# Tuning an antibody Fv against a BolA family regulator

The binder covers a compact surface of a BolA family transcriptional regulator from an Alphaproteobacteria bacterium: mainly a short loop and the helix that follows it. Glutamates lie on one side of this patch, while the helix offers arginines, a glutamine and valines.

Target sequence: MRMSERIKAVIEEGLPSSCVDIVNESDRHIGHAGHDGTGESHFKLEVVCNEFEGLSRVQRQRVIYSLVEQLFDENLHALSMRLLTQAEARLNTKE

Starting antibody Fv: VH: QVQLVQSGAEVKKPGASVKVSCKASGYDFLKYALVWVRQAPGQGLEWMGDLLIKRGLAFYSENFKGRVTMTRDTSTSTVYMELSSLRSEDTAVYYCARGGGPEVDFAHWGQGTLVTVSS VL: DIQMTQSPSSLSASVGDRVTITCQASQDINPYLSWYQQKPGKAPKLLIYYTDNLADGVPSRFSGSGSGQDYTLTISSLQPEDFATYYCLQEYAYTATFGQGTKLEIK

Predicted starting complex, target first:
Amino acid sequence: MRMSERIKAVIEEGLPSSCVDIVNESDRHIGHAGHDGTGESHFKLEVVCNEFEGLSRVQRQRVIYSLVEQLFDENLHALSMRLLTQAEARLNTKE
Amino acid sequence: QVQLVQSGAEVKKPGASVKVSCKASGYDFLKYALVWVRQAPGQGLEWMGDLLIKRGLAFYSENFKGRVTMTRDTSTSTVYMELSSLRSEDTAVYYCARGGGPEVDFAHWGQGTLVTVSS
Amino acid sequence: DIQMTQSPSSLSASVGDRVTITCQASQDINPYLSWYQQKPGKAPKLLIYYTDNLADGVPSRFSGSGSGQDYTLTISSLQPEDFATYYCLQEYAYTATFGQGTKLEIK
């Protein structure tokens, strides 16, 4: 199973009402320190979940890290996160 | 209005444990984390850790890891901080605090609980 | 853990003075730095969050700036009620670290 699919599955299991979007960004880092040659080490993650209501940015990150912690032991080097409630996602529509 | 009411002052001997309570009211207890910060006499603020209430998930400062346990009782809207193997340098005022949403972690503070560790 | 170094550890100033207090982090934490005011016997009060955002009810004479590892709290015209100890706090990821504090005394 590819790392992006594994990350998504773990988050969806831990946050059943969430909407998860994940982009592999590993190719942008080819030739940099920390690149492992598999093309599966750097990801951009967006999670929309109302469980985040009332939580600060760092506390939302703690929820996600608690779910994906073991994947950092395997080969996940970097996980850039955008963690929103549904209301925040509607206000933060991208260009 | 958000209120955080802490248990009263305690005097402990070295090697004992202390359990400080923080009762929350005026908001949906499950939606927020509660954080613990201490301040030794004449010293600065020291972050101890926090507890994400809905999940019961705690994160601790490395300085306290192994000695601190944070728990909650959702039926009484109360968080507990237990510090074990007390030393004289653990004499401090212990504060609980609540975040104010995505931007602020320490918006609302309890009144503080003095814990004195003396032989 | 990220280390936070405040300076100065104490200072004295007169009413009306412009005061600056600095914090240096051991790594880039931009923009996840806040400032707190604490008066004797009281819990801390939030002044500034995310480097430069003024908290509700905080007088406009308080401001924050900085990026990377270096952050500044400025009081543009010191008032008698500004006698307090000031703390920075980083919340970049996982954990939080307070600076050691700056005691501001009014001459």

The structures and the effects of substitutions described here all come from computation, not from experiment. Residues are numbered sequentially along each chain, without an antibody numbering scheme, and binder residues are marked heavy or light. Each trial modifies the baseline, the best design so far, and is compared with it.

## Trial 1: heavy L52K

Heavy L52, in CDR-H2, rests against target Q59. With lysine in its place, predicted affinity is much lower. The binder adopts a different pose, in which the lysine finds no lasting partner. A charge is probably hard to accommodate where leucine supplies nonpolar packing, and leucine stays.

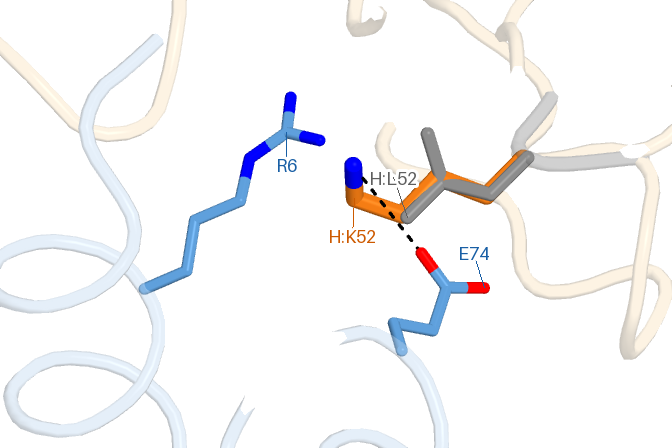
Heavy L52K with target R6 and E74, the old binder laid onto the new pose; the old side chain is gray, the new one orange and the target residues blue. Throughout, dashed lines are the polar contacts of just the one model drawn; the text follows the consensus of the predictions, so the two can differ.

## Trial 2: light Y32H

Histidine replaces light Y32, a CDR-L1 residue lying against target R57. Predicted affinity is essentially unchanged, so the baseline stands. Histidine keeps that packing and adds a hydrogen bond to R57, but other hydrogen bonds to target S56 and R57 disappear. Gains and losses may cancel.

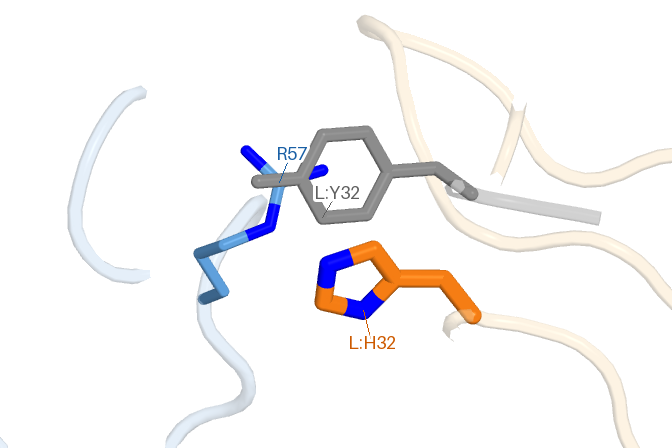
Light Y32H beside target R57.

## Trial 3: heavy K54R + heavy G99N

Heavy K54 in CDR-H2 touches target E51, whereas heavy G99 in CDR-H3 has no consistent target contact. The predicted effect of the pair is positive, and both substitutions enter the baseline.

Arginine still meets E51, and asparagine forms a hydrogen bond to the backbone of target G54. Elsewhere, light Y94 gains a hydrogen bond to target Y65 and heavy D105 loses one to target S56. Reaching the loop backbone may help, but neither substitution can be credited alone.

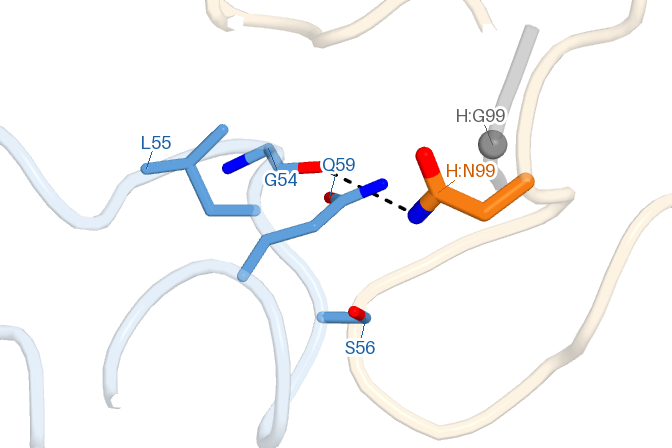
Heavy G99N with target G54, L55, S56 and Q59.

## Trial 4: light Y32M

Here the ring of light Y32, which contacts target R57, gives way to flexible methionine. The predicted effect is neutral, and tyrosine is retained. Methionine only grazes target S56 and V58, and light-chain backbone bonds to R57 are lost. A new salt bridge from heavy E103 to R57 may compensate.

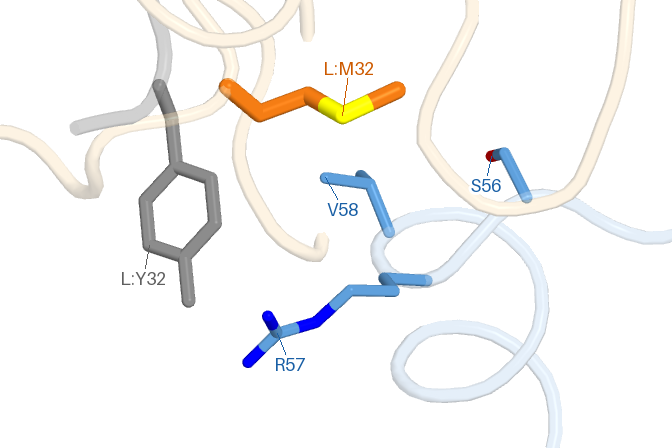
Light Y32M with target S56, R57 and V58.

## Trial 5: heavy D50E + heavy L52Y

Both substitutions enlarge CDR-H2 residues: heavy D50 forms a salt bridge with target R62, and heavy L52 now sits against target L55 and Q59. Predicted affinity is far lower, and the pair is dropped. No reliable pose emerges, so new contacts cannot be read. Crowding is plausible, though either substitution could be responsible.

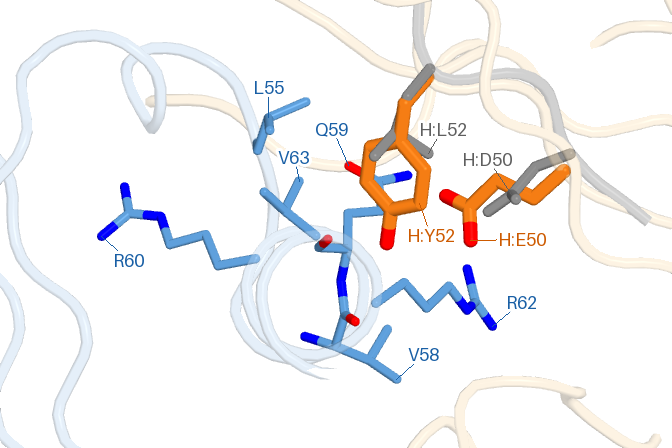
Heavy D50E + heavy L52Y laid onto the earlier design's pose, with target L55, V58, Q59, R60, R62 and V63.

## Trial 6: heavy F59I + light Y32K

Two aromatic residues are replaced: heavy F59 in CDR-H2, which leans on target R62, and light Y32, next to target R57. The predicted effect is negative, leaving the baseline in place.

Isoleucine contacts target R62 and V63, while lysine shifts to target V58. Light E91 and Y92 lose their backbone bonds to R57, and heavy L52 loses contact with target Q59. A positive charge near R57 or the missing ring beside R62 could be the cost; this trial cannot separate them.

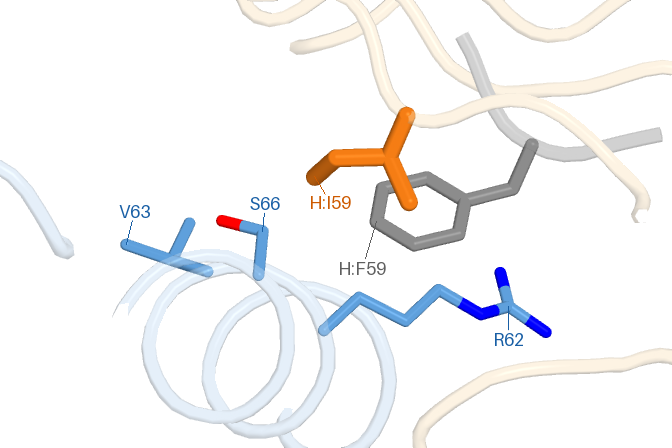
Heavy F59I with target R62, V63 and S66.

## Trial 7: heavy K31T + heavy R55F

Heavy K31 in CDR-H1 makes a salt bridge with target E53. Heavy R55 in CDR-H2 makes another with target E51, hydrogen-bonds to the backbone of target G14 and touches target V63. Replacing both leaves predicted affinity about level, and neither is carried forward.

Threonine lies against E53, and phenylalanine settles among target L15, E51, L55 and V63. The added nonpolar packing may offset the lost polar bonds.

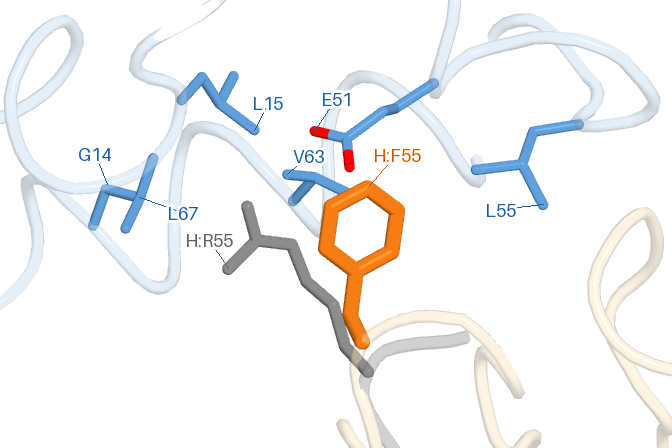
Heavy R55F with target G14, L15, E51, L55, V63 and L67.

## Trial 8: light Y32F

This substitution removes only the hydroxyl from light Y32, the neighbor of target R57. There is no appreciable predicted effect, and the baseline holds. Phenylalanine preserves the contact with R57, suggesting that the hydroxyl contributes little.

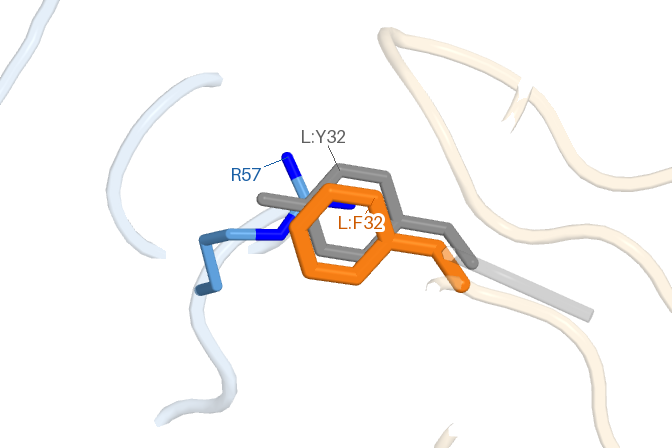
Light Y32F beside target R57.

## Trial 9: heavy A33I

Heavy A33 in CDR-H1 fits against target Q59. Substituting isoleucine has a strongly negative predicted effect, so alanine remains. The variant has no dependable pose. A branched side chain probably needs more room than this site offers.

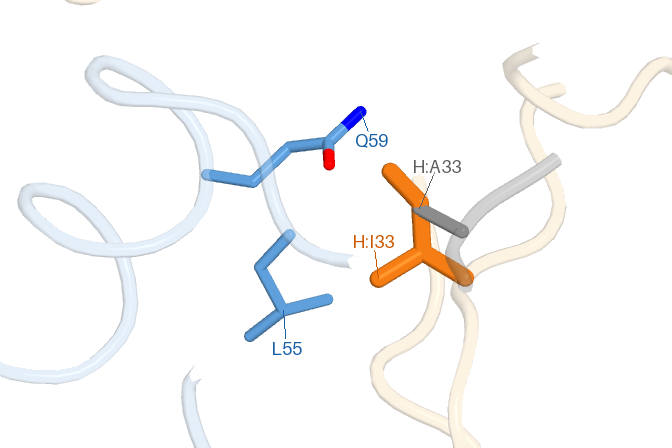
Heavy A33I with target L55 and Q59.

## Trial 10: light Y94E

Light Y94 in CDR-L3 touches and hydrogen-bonds to target Y65, and also makes a backbone hydrogen bond to target R62. Glutamate gives higher predicted affinity and joins the baseline.

The backbone bond survives, the Y65 contacts go, and heavy L52 and L57 now reach R62. Heavy N99 loses its bond to target G54, so that bond appears dispensable. A negative charge may suit the arginine-rich helix, although no salt bridge from the new glutamate is seen.

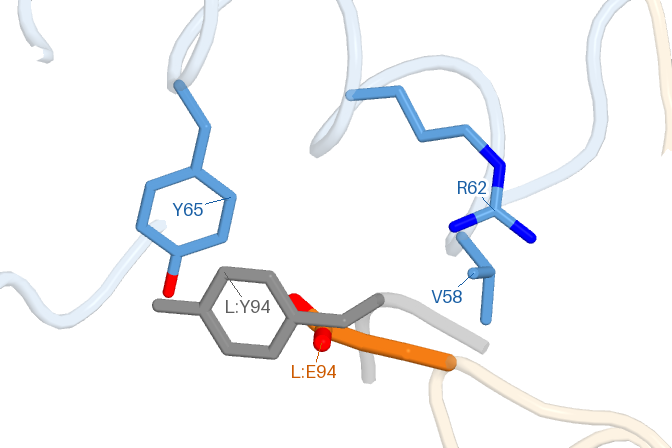
Light Y94E with target V58, R62 and Y65.

## Trial 11: heavy A33N

Polar asparagine now replaces heavy A33 against target Q59. Predicted affinity is much lower, and the substitution is discarded. Asparagine merely brushes target G54, L55 and Q59, while heavy Y32 loses its contact with G54 and heavy L52 loses L55 and R62. Since isoleucine is also costly here, size is a likelier cause than polarity.

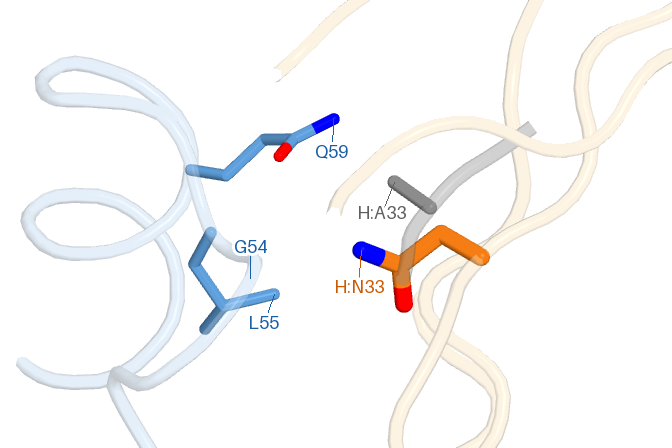
Heavy A33N with target G54, L55 and Q59.

## Trial 12: light T51A

Light T51 in CDR-L2 makes no persistent contact with the target. Trimming it to alanine leaves predicted affinity much the same, and threonine is kept. Alanine does not engage the target either; a new hydrogen bond from light Y32 to target R57 brings no evident benefit.

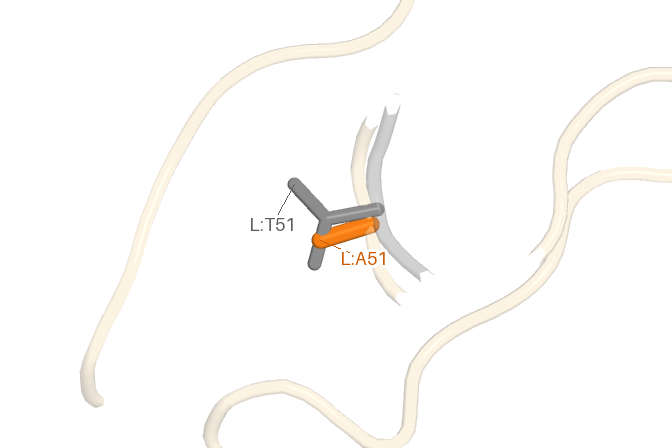
Light T51A, with no target residue close enough to draw.

## Trial 13: heavy R55K

Lysine keeps the positive charge of heavy R55, which contacts target G14, E51 and V63. The predicted effect is negative, so arginine stays.

Lysine reproduces the hydrogen bond, salt bridge and packing, so its own contacts do not explain the result. Heavy L52 does lose touch with target R62. Because phenylalanine is tolerated in trial 7, one tentative reading is that a broad, flat group fits here better than a slender amine.

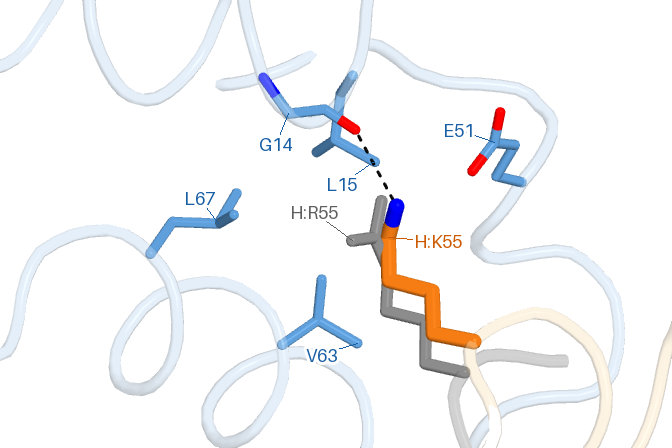
Heavy R55K with target G14, L15, E51, V63 and L67.

## Trial 14: heavy K31T + light A55E

Heavy K31 pairs with target E53, while light A55 in CDR-L2 has no regular target partner. Together the substitutions have a neutral predicted effect and are not adopted. Threonine touches E53 without a salt bridge, and the glutamate makes no stable contact. As in trial 7, this bridge seems optional.

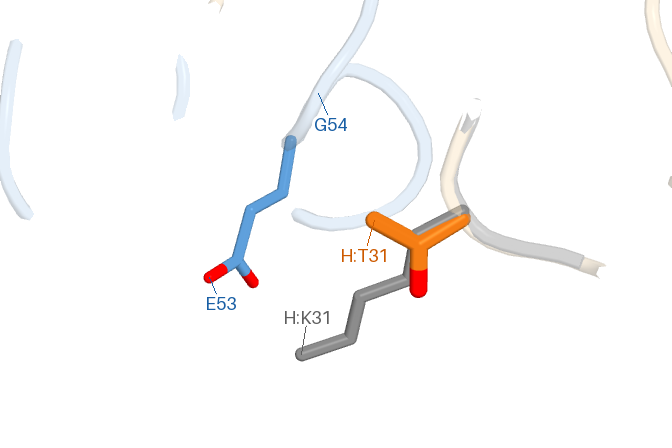
Heavy K31T with target E53 and G54.

## Trial 15: heavy A58G + light A93S

Heavy A58 in CDR-H2 has no sustained target contact, and light A93 in CDR-L3 only skims target R57 and V58. Predicted affinity hardly moves, and the baseline is unchanged. Both new residues remain similarly peripheral, which probably explains the indifference. Heavy L52 again loses target R62, so that loss alone is unlikely to account for trial 13.

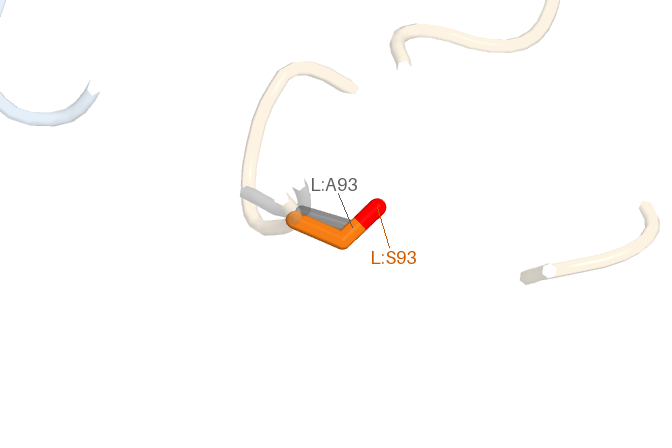
Light A93S, with no target residue near enough to draw.

## The resulting design: heavy K54R + heavy G99N + light Y94E

The best design overall is the baseline from trial 10. Its predicted affinity is higher than that of the starting Fv, and its interface is modelled with confidence.

Final sequence: VH: QVQLVQSGAEVKKPGASVKVSCKASGYDFLKYALVWVRQAPGQGLEWMGDLLIRRGLAFYSENFKGRVTMTRDTSTSTVYMELSSLRSEDTAVYYCARNGGPEVDFAHWGQGTLVTVSS VL: DIQMTQSPSSLSASVGDRVTITCQASQDINPYLSWYQQKPGKAPKLLIYYTDNLADGVPSRFSGSGSGQDYTLTISSLQPEDFATYYCLQEYAETATFGQGTKLEIK

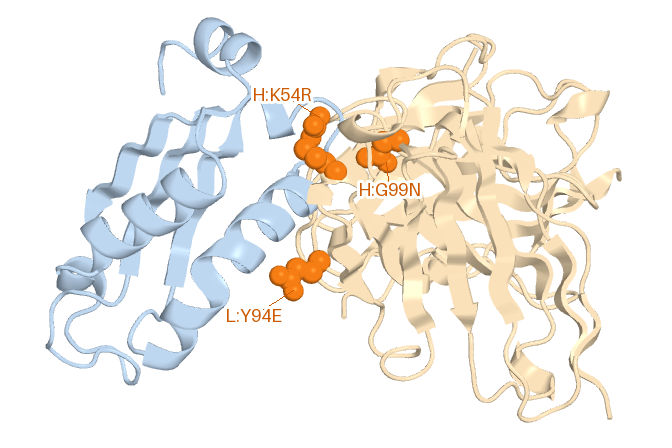
The whole final complex, with the target pale blue, the binder pale orange and the side chains of heavy K54R, heavy G99N and light Y94E as orange spheres.

## What this target wants from a binder

The predictions favor a close fit around target Q59, with a small side chain at heavy 33 and nonpolar leucine at heavy 52. Around target R62, they favor keeping the heavy D50 salt bridge and the heavy F59 ring, although each is changed only in a paired trial. The CDR-L3 backbone supplies hydrogen bonds to target R57 and R62, and glutamate is preferred to tyrosine at light 94. Arginine at heavy 54 and asparagine at heavy 99 are favored as a pair.

At heavy 55, arginine is preferred to lysine, and phenylalanine is tolerated alongside heavy K31T. Light 32 is more forgiving, accepting histidine, methionine or phenylalanine, while the peripheral substitutions at light 51, 55 and 93 and heavy 58 show no predicted gain.

The predictions weigh most heavily against extra bulk at heavy 33, lysine at heavy 52 and the enlargement of heavy 50 and 52 together. They also disfavor heavy F59I + light Y32K.